# A nanobody against a KH domain-containing protein

The site on this KH domain-containing protein from Eubacteriales posed a problem of mixed chemistry. It consisted largely of β-strands, with hydrophobic side chains lying among glutamates and lysines. A binder covering such a surface has to bury the greasy groups while leaving the charged ones either water or a polar partner. All structures and binding effects described here were computed, not measured, and may be mistaken.

Target sequence: MRDLVDYLVKQIIDEESYEIVMLEDDTNVEIKVFVDKDKIAKLIGKFGRTAKAIRILVKAAAQNSDKHYEVSIEEKK

Starting nanobody: EVQLLESGGGEVQPGGSLRLSCAASGFTFSSSNLSWYRQAPGKQREWVSVILRRGREFYAESVKGRFTISRDNAKNTLYLQMSSLRAEDTAVYYCARWDGSYISLSNTSWGQGTLVTVKP

Here is the predicted structure of the unmutated complex.
Amino acid sequence: MRDLVDYLVKQIIDEESYEIVMLEDDTNVEIKVFVDKDKIAKLIGKFGRTAKAIRILVKAAAQNSDKHYEVSIEEKK
Amino acid sequence: EVQLLESGGGEVQPGGSLRLSCAASGFTFSSSNLSWYRQAPGKQREWVSVILRRGREFYAESVKGRFTISRDNAKNTLYLQMSSLRAEDTAVYYCARWDGSYISLSNTSWGQGTLVTVKP
């Protein structure tokens, strides 16, 4: 799943502009994408459409999983 | 051999504080990602807090603002400062370590755990 998110994000912004962290426990998988301040709007897209598309693809890829998958996009600090 | 030894658990009243420690050996501590997990009796294990080798910290929403993770690379020790403890924080707390680009339960090294009991 991390590799899918990485593949999708690198189509939109350069690889130096973001970092992905994936956190897993028994019931949840959280995928956090940390993005440089000047690139975050491009990744989110107009009206959030690009971020929504990423989340839809992650849900589709996870359809057979017992775990809840979430993708968050946050500013790199 | 990777070894993680938790300590500092005990009984505490609601609103109380505890500091958990995890003594680590058998790996390069300063270059590892570290975390605390917990498991209440009869519940599934959940992540509590993570500190990455580069210093970025994450907290589960249920503990955000009350718990603080820290590491001391000179002492090879991971800490969890717990404040404003509640009955739902009662659990066995585990120190965990992983080296990949993400936490997976299958590639995580675990300690034996330390029990925290918050009495009503």

Residues are numbered sequentially along each chain, not by an antibody scheme. All mutations were in the binder, and each mutant was made from and compared with the best design so far, called the reference.

## The CDR2 and CDR3 loops

The first mutant combined R56Q in CDR2 with S101D, I103P and N107S in CDR3. The starting design had no reliable placement on the target, so the old residues had no assignable contacts. The modelled interface deteriorated. The mutant could not be placed either, which left the cause unknown.

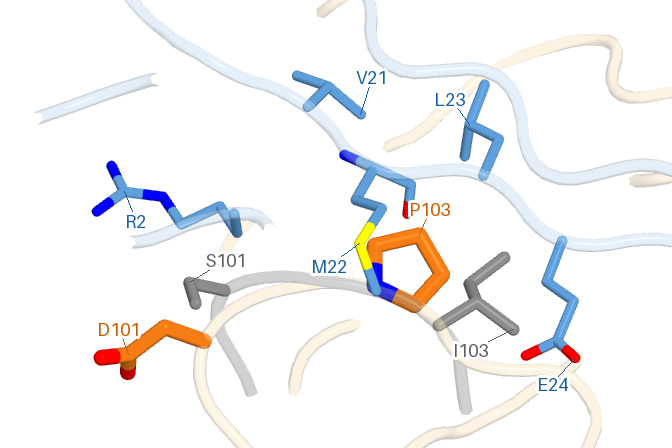
I103P and S101D near target Arg2 and Val21 to Glu24, with old side chains in gray, new ones in orange and target residues in blue. Each close-up shows one of several predicted models, with close polar atoms joined by dashes; a bond that most other predictions lack is treated as absent in the text.

R56I, E57I and F58S in CDR2 and I103L in CDR3 were also made in the starting design, again with no earlier contacts to go by. The modelled interface improved, and this mutant became the reference. In the now defined pose, Ile56 lay against target Phe34 and Lys76, while Ile57 grazed target Lys77. Ser58 met target Phe34 and hydrogen-bonded to target Lys32 and Glu74. Leu103 rested on target Leu23 and made backbone hydrogen bonds with target Met22 and Glu24, as a neighbouring β-strand would. Strand pairing plus hydrophobic cover probably settled the pose, though no single mutation could be credited.

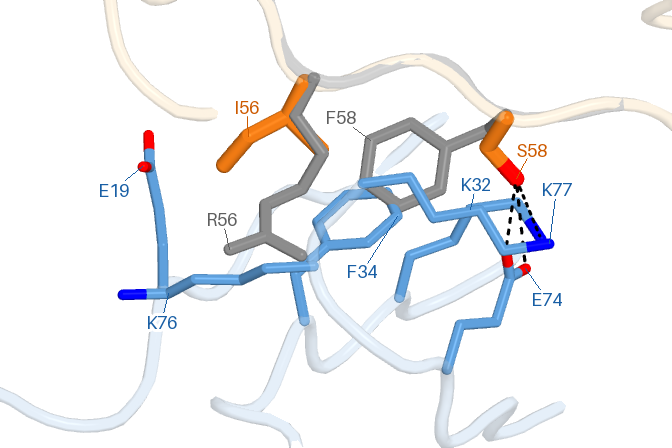
F58S and R56I, with the old binder laid onto the new pose, among target Glu19, Lys32, Phe34, Glu74, Lys76 and Lys77.

L52T and L105I changed a leucine in each loop. Leu52 had covered target Val21 and Phe34, and Leu105 had run along target Glu24 to Asp26, with a backbone hydrogen bond to that glutamate. The modelled interface deteriorated, and the pose became uncertain. Threonine may have covered the hydrophobic pair poorly, or β-branching may have disturbed either loop.

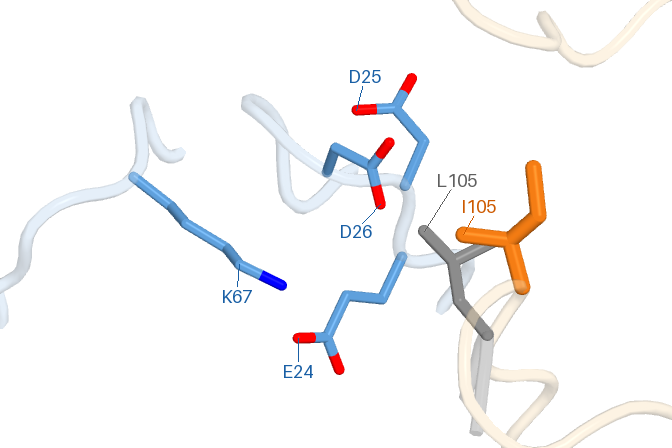
L105I beside target Glu24, Asp25, Asp26 and Lys67.

L103I and S104T replaced the leucine paired with the target strand and a serine hydrogen-bonded to target Glu24. Together they made the modelled interface deteriorate. No dependable pose remained, perhaps because adjacent side chains branching so near the backbone crowded the pairing.

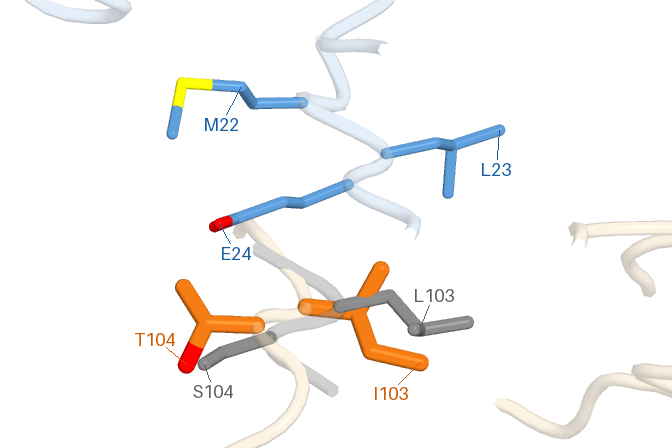
L103I and S104T with target Met22, Leu23 and Glu24.

## Around target Glu19 and Val21

R54S removed a CDR2 arginine that had formed a salt bridge with target Glu19, and T108A changed a CDR3 residue with no lasting contact. The modelled interface improved, and both were carried forward. Ser54 hydrogen-bonded to the same glutamate, while Ala108 stayed out of contact. Binder Ile56 reached target Glu19 and binder Ser101 reached target Val21, although binder Trp98 left target Leu23 and binder Tyr102 and Ser104 lost their bonds to target Glu24. A short polar residue may have let CDR2 sit closer than arginine had.

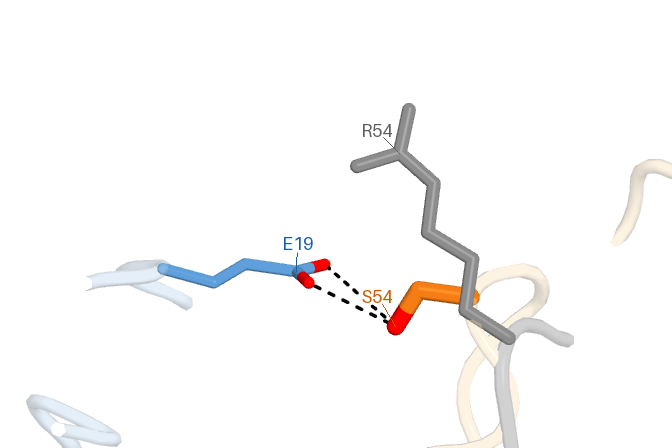
R54S next to target Glu19.

S54G took away the hydroxyl at the target Glu19 contact, and S104P replaced a serine that now only brushed target Glu24. The result was a deterioration of the modelled interface. Gly54 made no stable contact and Pro104 remained marginal. Binder Trp98 and Tyr102 recovered their earlier contacts, but binder Ser101 left target Val21. The lost bond at position 54 was a plausible cause, though proline could have contributed.

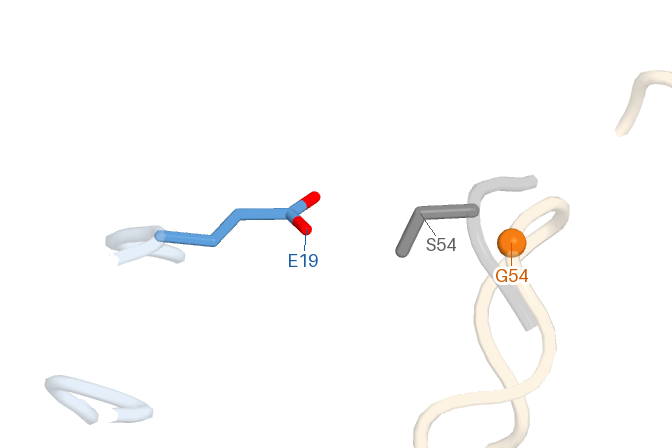
S54G next to target Glu19.

N33Y, in CDR1, replaced an asparagine that had made no consistent contact. With this single change the modelled interface improved, giving a new reference. Tyr33 leaned on target Val21, which binder Leu103 now also reached, and binder Tyr102 touched target Arg2 and hydrogen-bonded to target Asp3. The ring probably filled space beside the valine that asparagine was too short and polar to use.

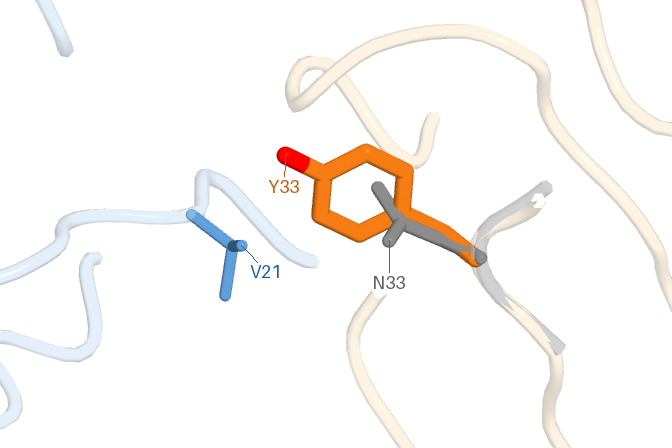
N33Y next to target Val21.

V50E, L52I, G55Q and L103V came together. Val50 had had no regular partner and Gly55 had skimmed target Lys77, whereas both leucines had touched target Val21, with Leu52 also on target Phe34 and Leu103 on target Leu23. The modelled interface deteriorated sharply, and no pose could be trusted. Reshaping both leucines may have spoiled the hydrophobic patch, but the new charge at position 50 was also suspect.

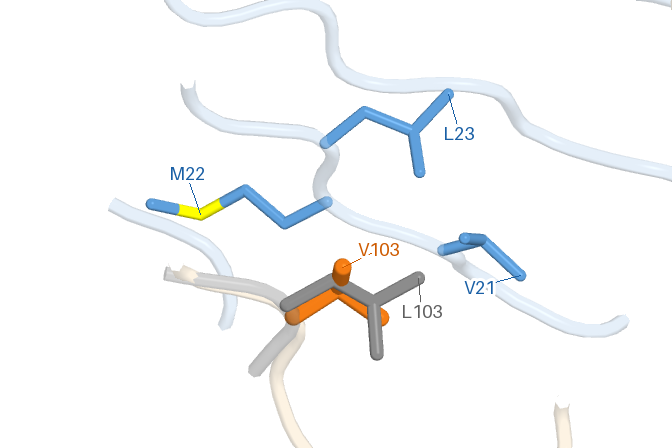
L103V with target Val21, Met22 and Leu23.

L52P and S54T altered the leucine over target Val21 and Phe34 and the serine bonded to target Glu19. A large deterioration of the modelled interface followed, leaving no clear binding mode. Proline has less reach than leucine and restricts the backbone, so it may have distorted CDR2, although its effect was not separated from the threonine's.

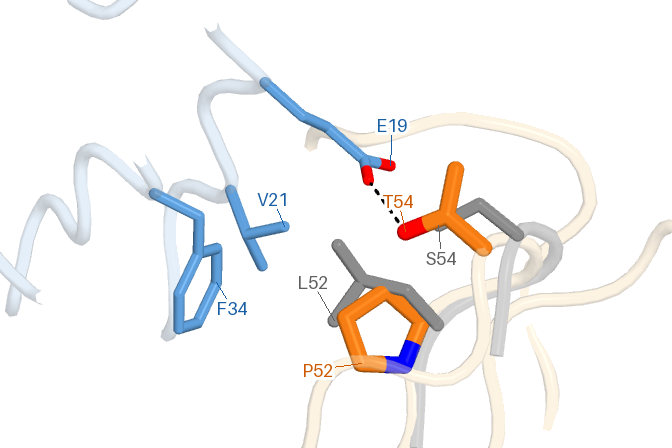
L52P and S54T facing target Glu19, Val21 and Phe34.

## CDR3 and the target strand

S58Y, S101D, L103I and L105R all changed contacting residues. Ser58 had engaged target Phe34 and Glu74, and Ser101 target Arg2, Val21 and the Met22 backbone. The leucines had continued along the target as far as Asp26. The modelled interface deteriorated severely. Without a credible pose, crowding by tyrosine, the new charges and branching at position 103 all remained possible reasons.

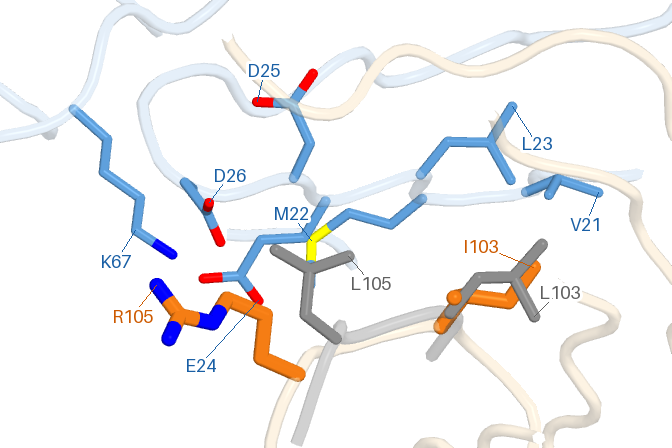
L103I and L105R along target Val21 to Asp26, with target Lys67.

N107S changed an asparagine with no persistent target contact. The modelled interface was essentially unchanged, and the reference was kept. Ser107 found no partner either. The backbone bond from binder Arg45 to target Asp26 disappeared, as did the contacts of binder Tyr102 with target Arg2 and Asp3, suggesting that these mattered little.

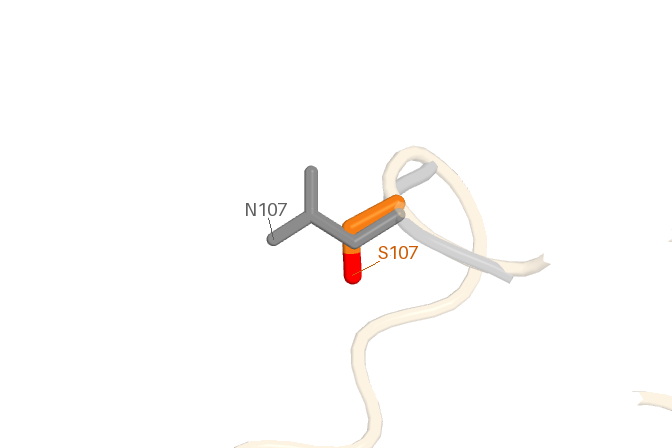
N107S, with no target residue near enough to draw.

L105H replaced the leucine lying along target Glu24, Asp25 and Asp26. The modelled interface held about level, so leucine stayed. His105 made a backbone bond with target Glu24 and touched target Asp25. Binder Tyr102 and Ser104 gained contact with that glutamate, while framework Tyr37 and Gln44 lost contacts nearby, and these shifts may have cancelled.

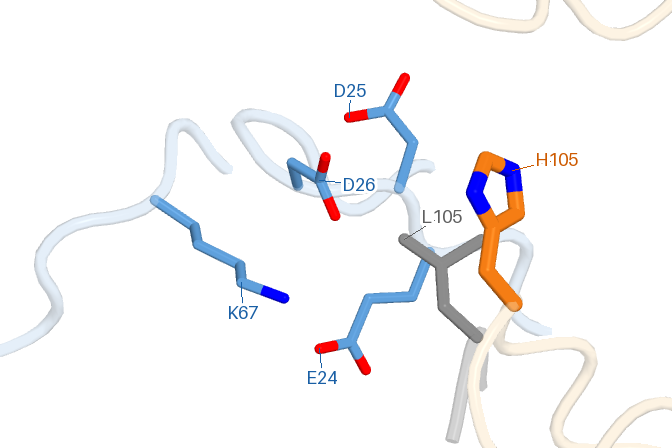
L105H beside target Glu24, Asp25, Asp26 and Lys67.

Y33V shortened the residue resting on target Val21, and S101K replaced a serine hydrogen-bonded to target Arg2. Here the modelled interface deteriorated greatly. Val33 no longer held a contact. Lys101 kept the backbone bond with target Met22 but put a positive charge beside target Arg2. Lost packing and charge repulsion could each have contributed.

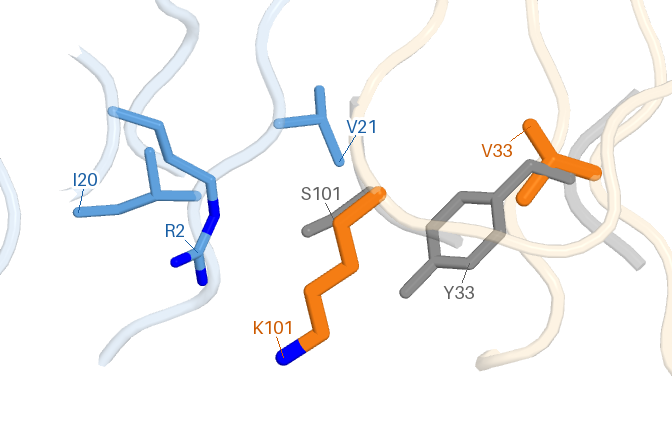
S101K and Y33V near target Arg2, Ile20 and Val21.

L103I was then made alone, at the leucine that touched target Val21 and Leu23 and paired with the backbone of target Met22 and Glu24. The modelled interface deteriorated steeply. Ile103 kept both side-chain contacts but lost the backbone bond to target Glu24. In the binder framework, Arg45 lost its bond to target Asp26 and Gln44 gained one to target Thr27. Since the two residues are isomers, shape was the likely cause, with β-branching hindering full strand pairing.

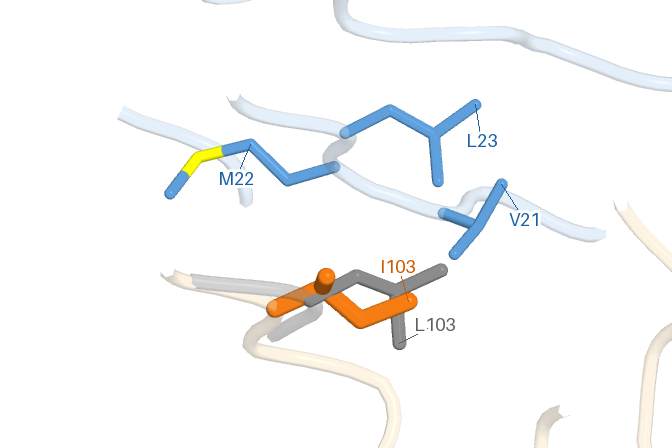
L103I with target Val21, Met22 and Leu23.

L103E put a carboxylate in place of the same leucine, over target Val21 and Leu23. The modelled interface deteriorated by a wide margin, and the binder could not be placed reliably. Glutamate has no β-branch, so the likelier problem was charge against a hydrophobic surface.

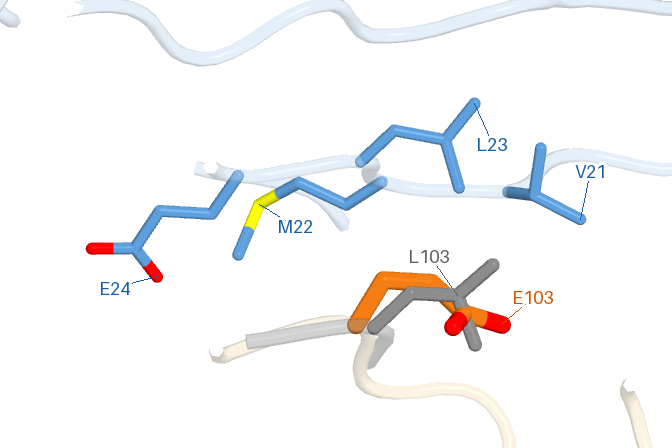
L103E with target Val21, Met22, Leu23 and Glu24.

## The target's acidic loop and C-terminal end

L34M, W98F, D99S and L105P were combined. Of the old residues, only Leu105 had been in steady contact, along target Glu24 to Asp26. The modelled interface improved, and all four entered the reference. Pro105 only grazed target Glu24, and the other three made no lasting contact. Binder Tyr102 gained packing and a hydrogen bond at target Glu24, and framework Gln44 bonded to target Asp26, while framework Tyr37 and Arg45 lost contacts. Proline may have stiffened CDR3 usefully, but the contacts did not identify a cause.

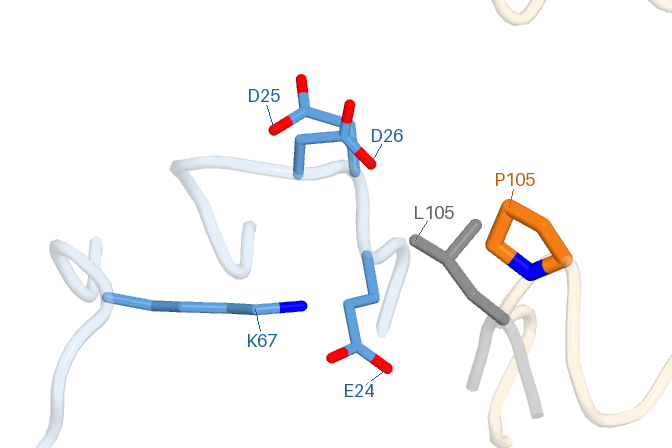
L105P beside target Glu24, Asp25, Asp26 and Lys67.

I56L moved the branch point of the side chain lying against target Glu19, Phe34 and Lys76. The modelled interface deteriorated markedly. Leu56 touched the same residues, so its own contacts did not explain this. Backbone bonding between binder Ile57 and target Lys77 was lost, along with the binder's Gln44 bond to target Asp26 and Leu103 contact with target Met22, though framework Tyr37 regained its contacts. Isoleucine may have held CDR2 in a better position.

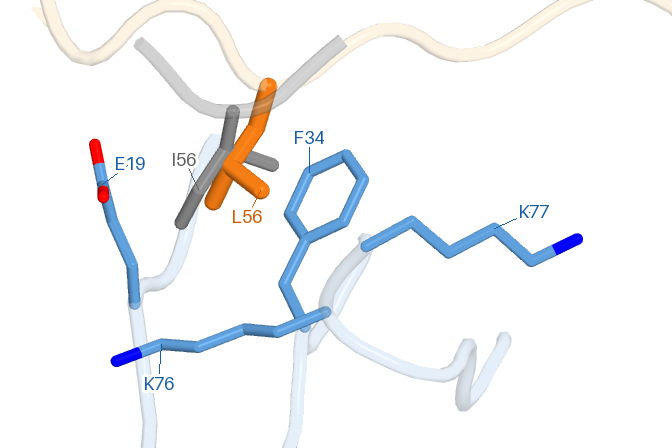
I56L among target Glu19, Phe34, Lys76 and Lys77.

P105H replaced the proline that had lightly touched target Glu24. This made the modelled interface deteriorate. His105 reached target Asp25, but binder Leu103 lost packing with target Val21 and Met22, and binder Gln44 lost its bond to target Asp26. As histidine had earlier matched leucine, proline's advantage probably lay in shaping the loop.

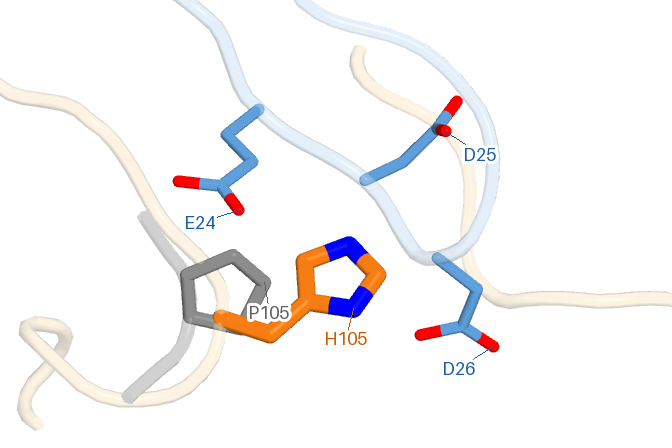
P105H beside target Glu24, Asp25 and Asp26.

G55K, I56F, L103I and S104N spanned both loops. Gly55 had skimmed target Lys77, Ile56 had met target Glu19, Phe34 and Lys76, Leu103 had paired with the target strand, and Ser104 had bonded to target Glu24. The modelled interface deteriorated heavily. Lys55 formed a salt bridge with target Asp36 but sat near the like charge of target Lys76. Phe56 and Asn104 kept their predecessors' partners. Ile103 retained its backbone bonds yet lost packing with target Val21 and Met22, and binder Ile57 lost its bond to target Lys77. L103I, harmful alone, probably contributed, this time through poorer side-chain fit.

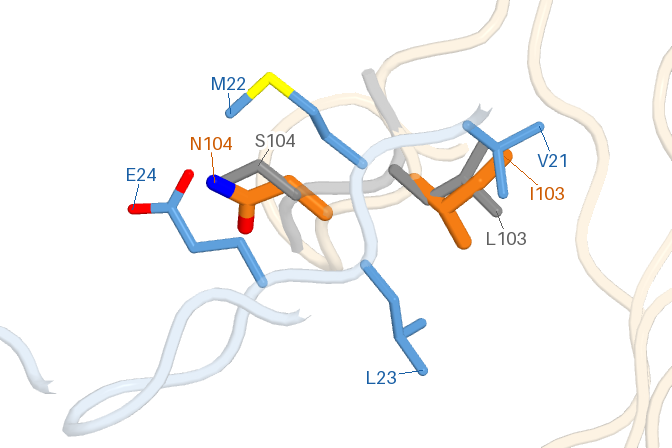
L103I and S104N along target Val21 to Glu24.

## The whole interface

The best design carried N33Y, L34M, R54S, R56I, E57I, F58S, W98F, D99S, I103L, L105P and T108A. Its modelled interface was greatly improved over the start and was predicted with confidence.

Final nanobody: EVQLLESGGGEVQPGGSLRLSCAASGFTFSSSYMSWYRQAPGKQREWVSVILRSGIISYAESVKGRFTISRDNAKNTLYLQMSSLRAEDTAVYYCARFSGSYLSPSNASWGQGTLVTVKP

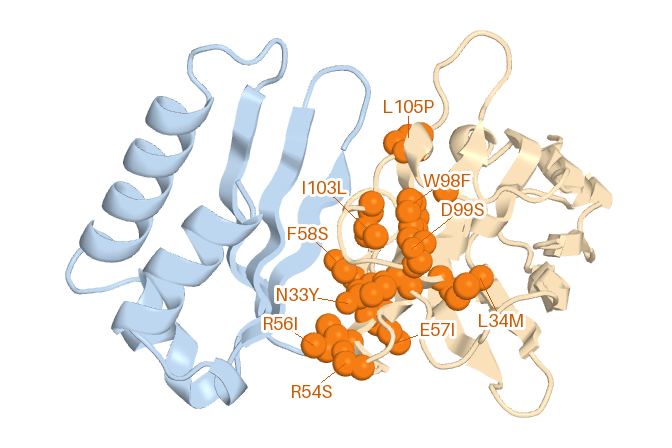
The final complex, with the target in pale blue, the binder in pale orange and side chains that differ from the start as orange spheres.

The predictions favored a binder that paired its CDR3 backbone, at positions 101 and 103, with target Met22 and Glu24, and covered target Val21, Leu23 and Phe34 with well-fitted hydrophobic side chains. Single mutations supported leucine at binder position 103, isoleucine at 56, tyrosine at 33 and proline at 105. Evidence for leucine at 52 and small polar residues at 54, 58, 101 and 104 came only from combined changes. Of these, the serines at 54, 58 and 104 hydrogen-bonded to target Glu19, Glu74 and Glu24, respectively.

The predictions argued against β-branched or acidic residues at binder position 103 and leucine at 56, and, less directly, against a positive charge beside target Arg2 or reduced cover over target Val21. On this modelled surface, side-chain shape mattered enough that leucine and isoleucine were not interchangeable.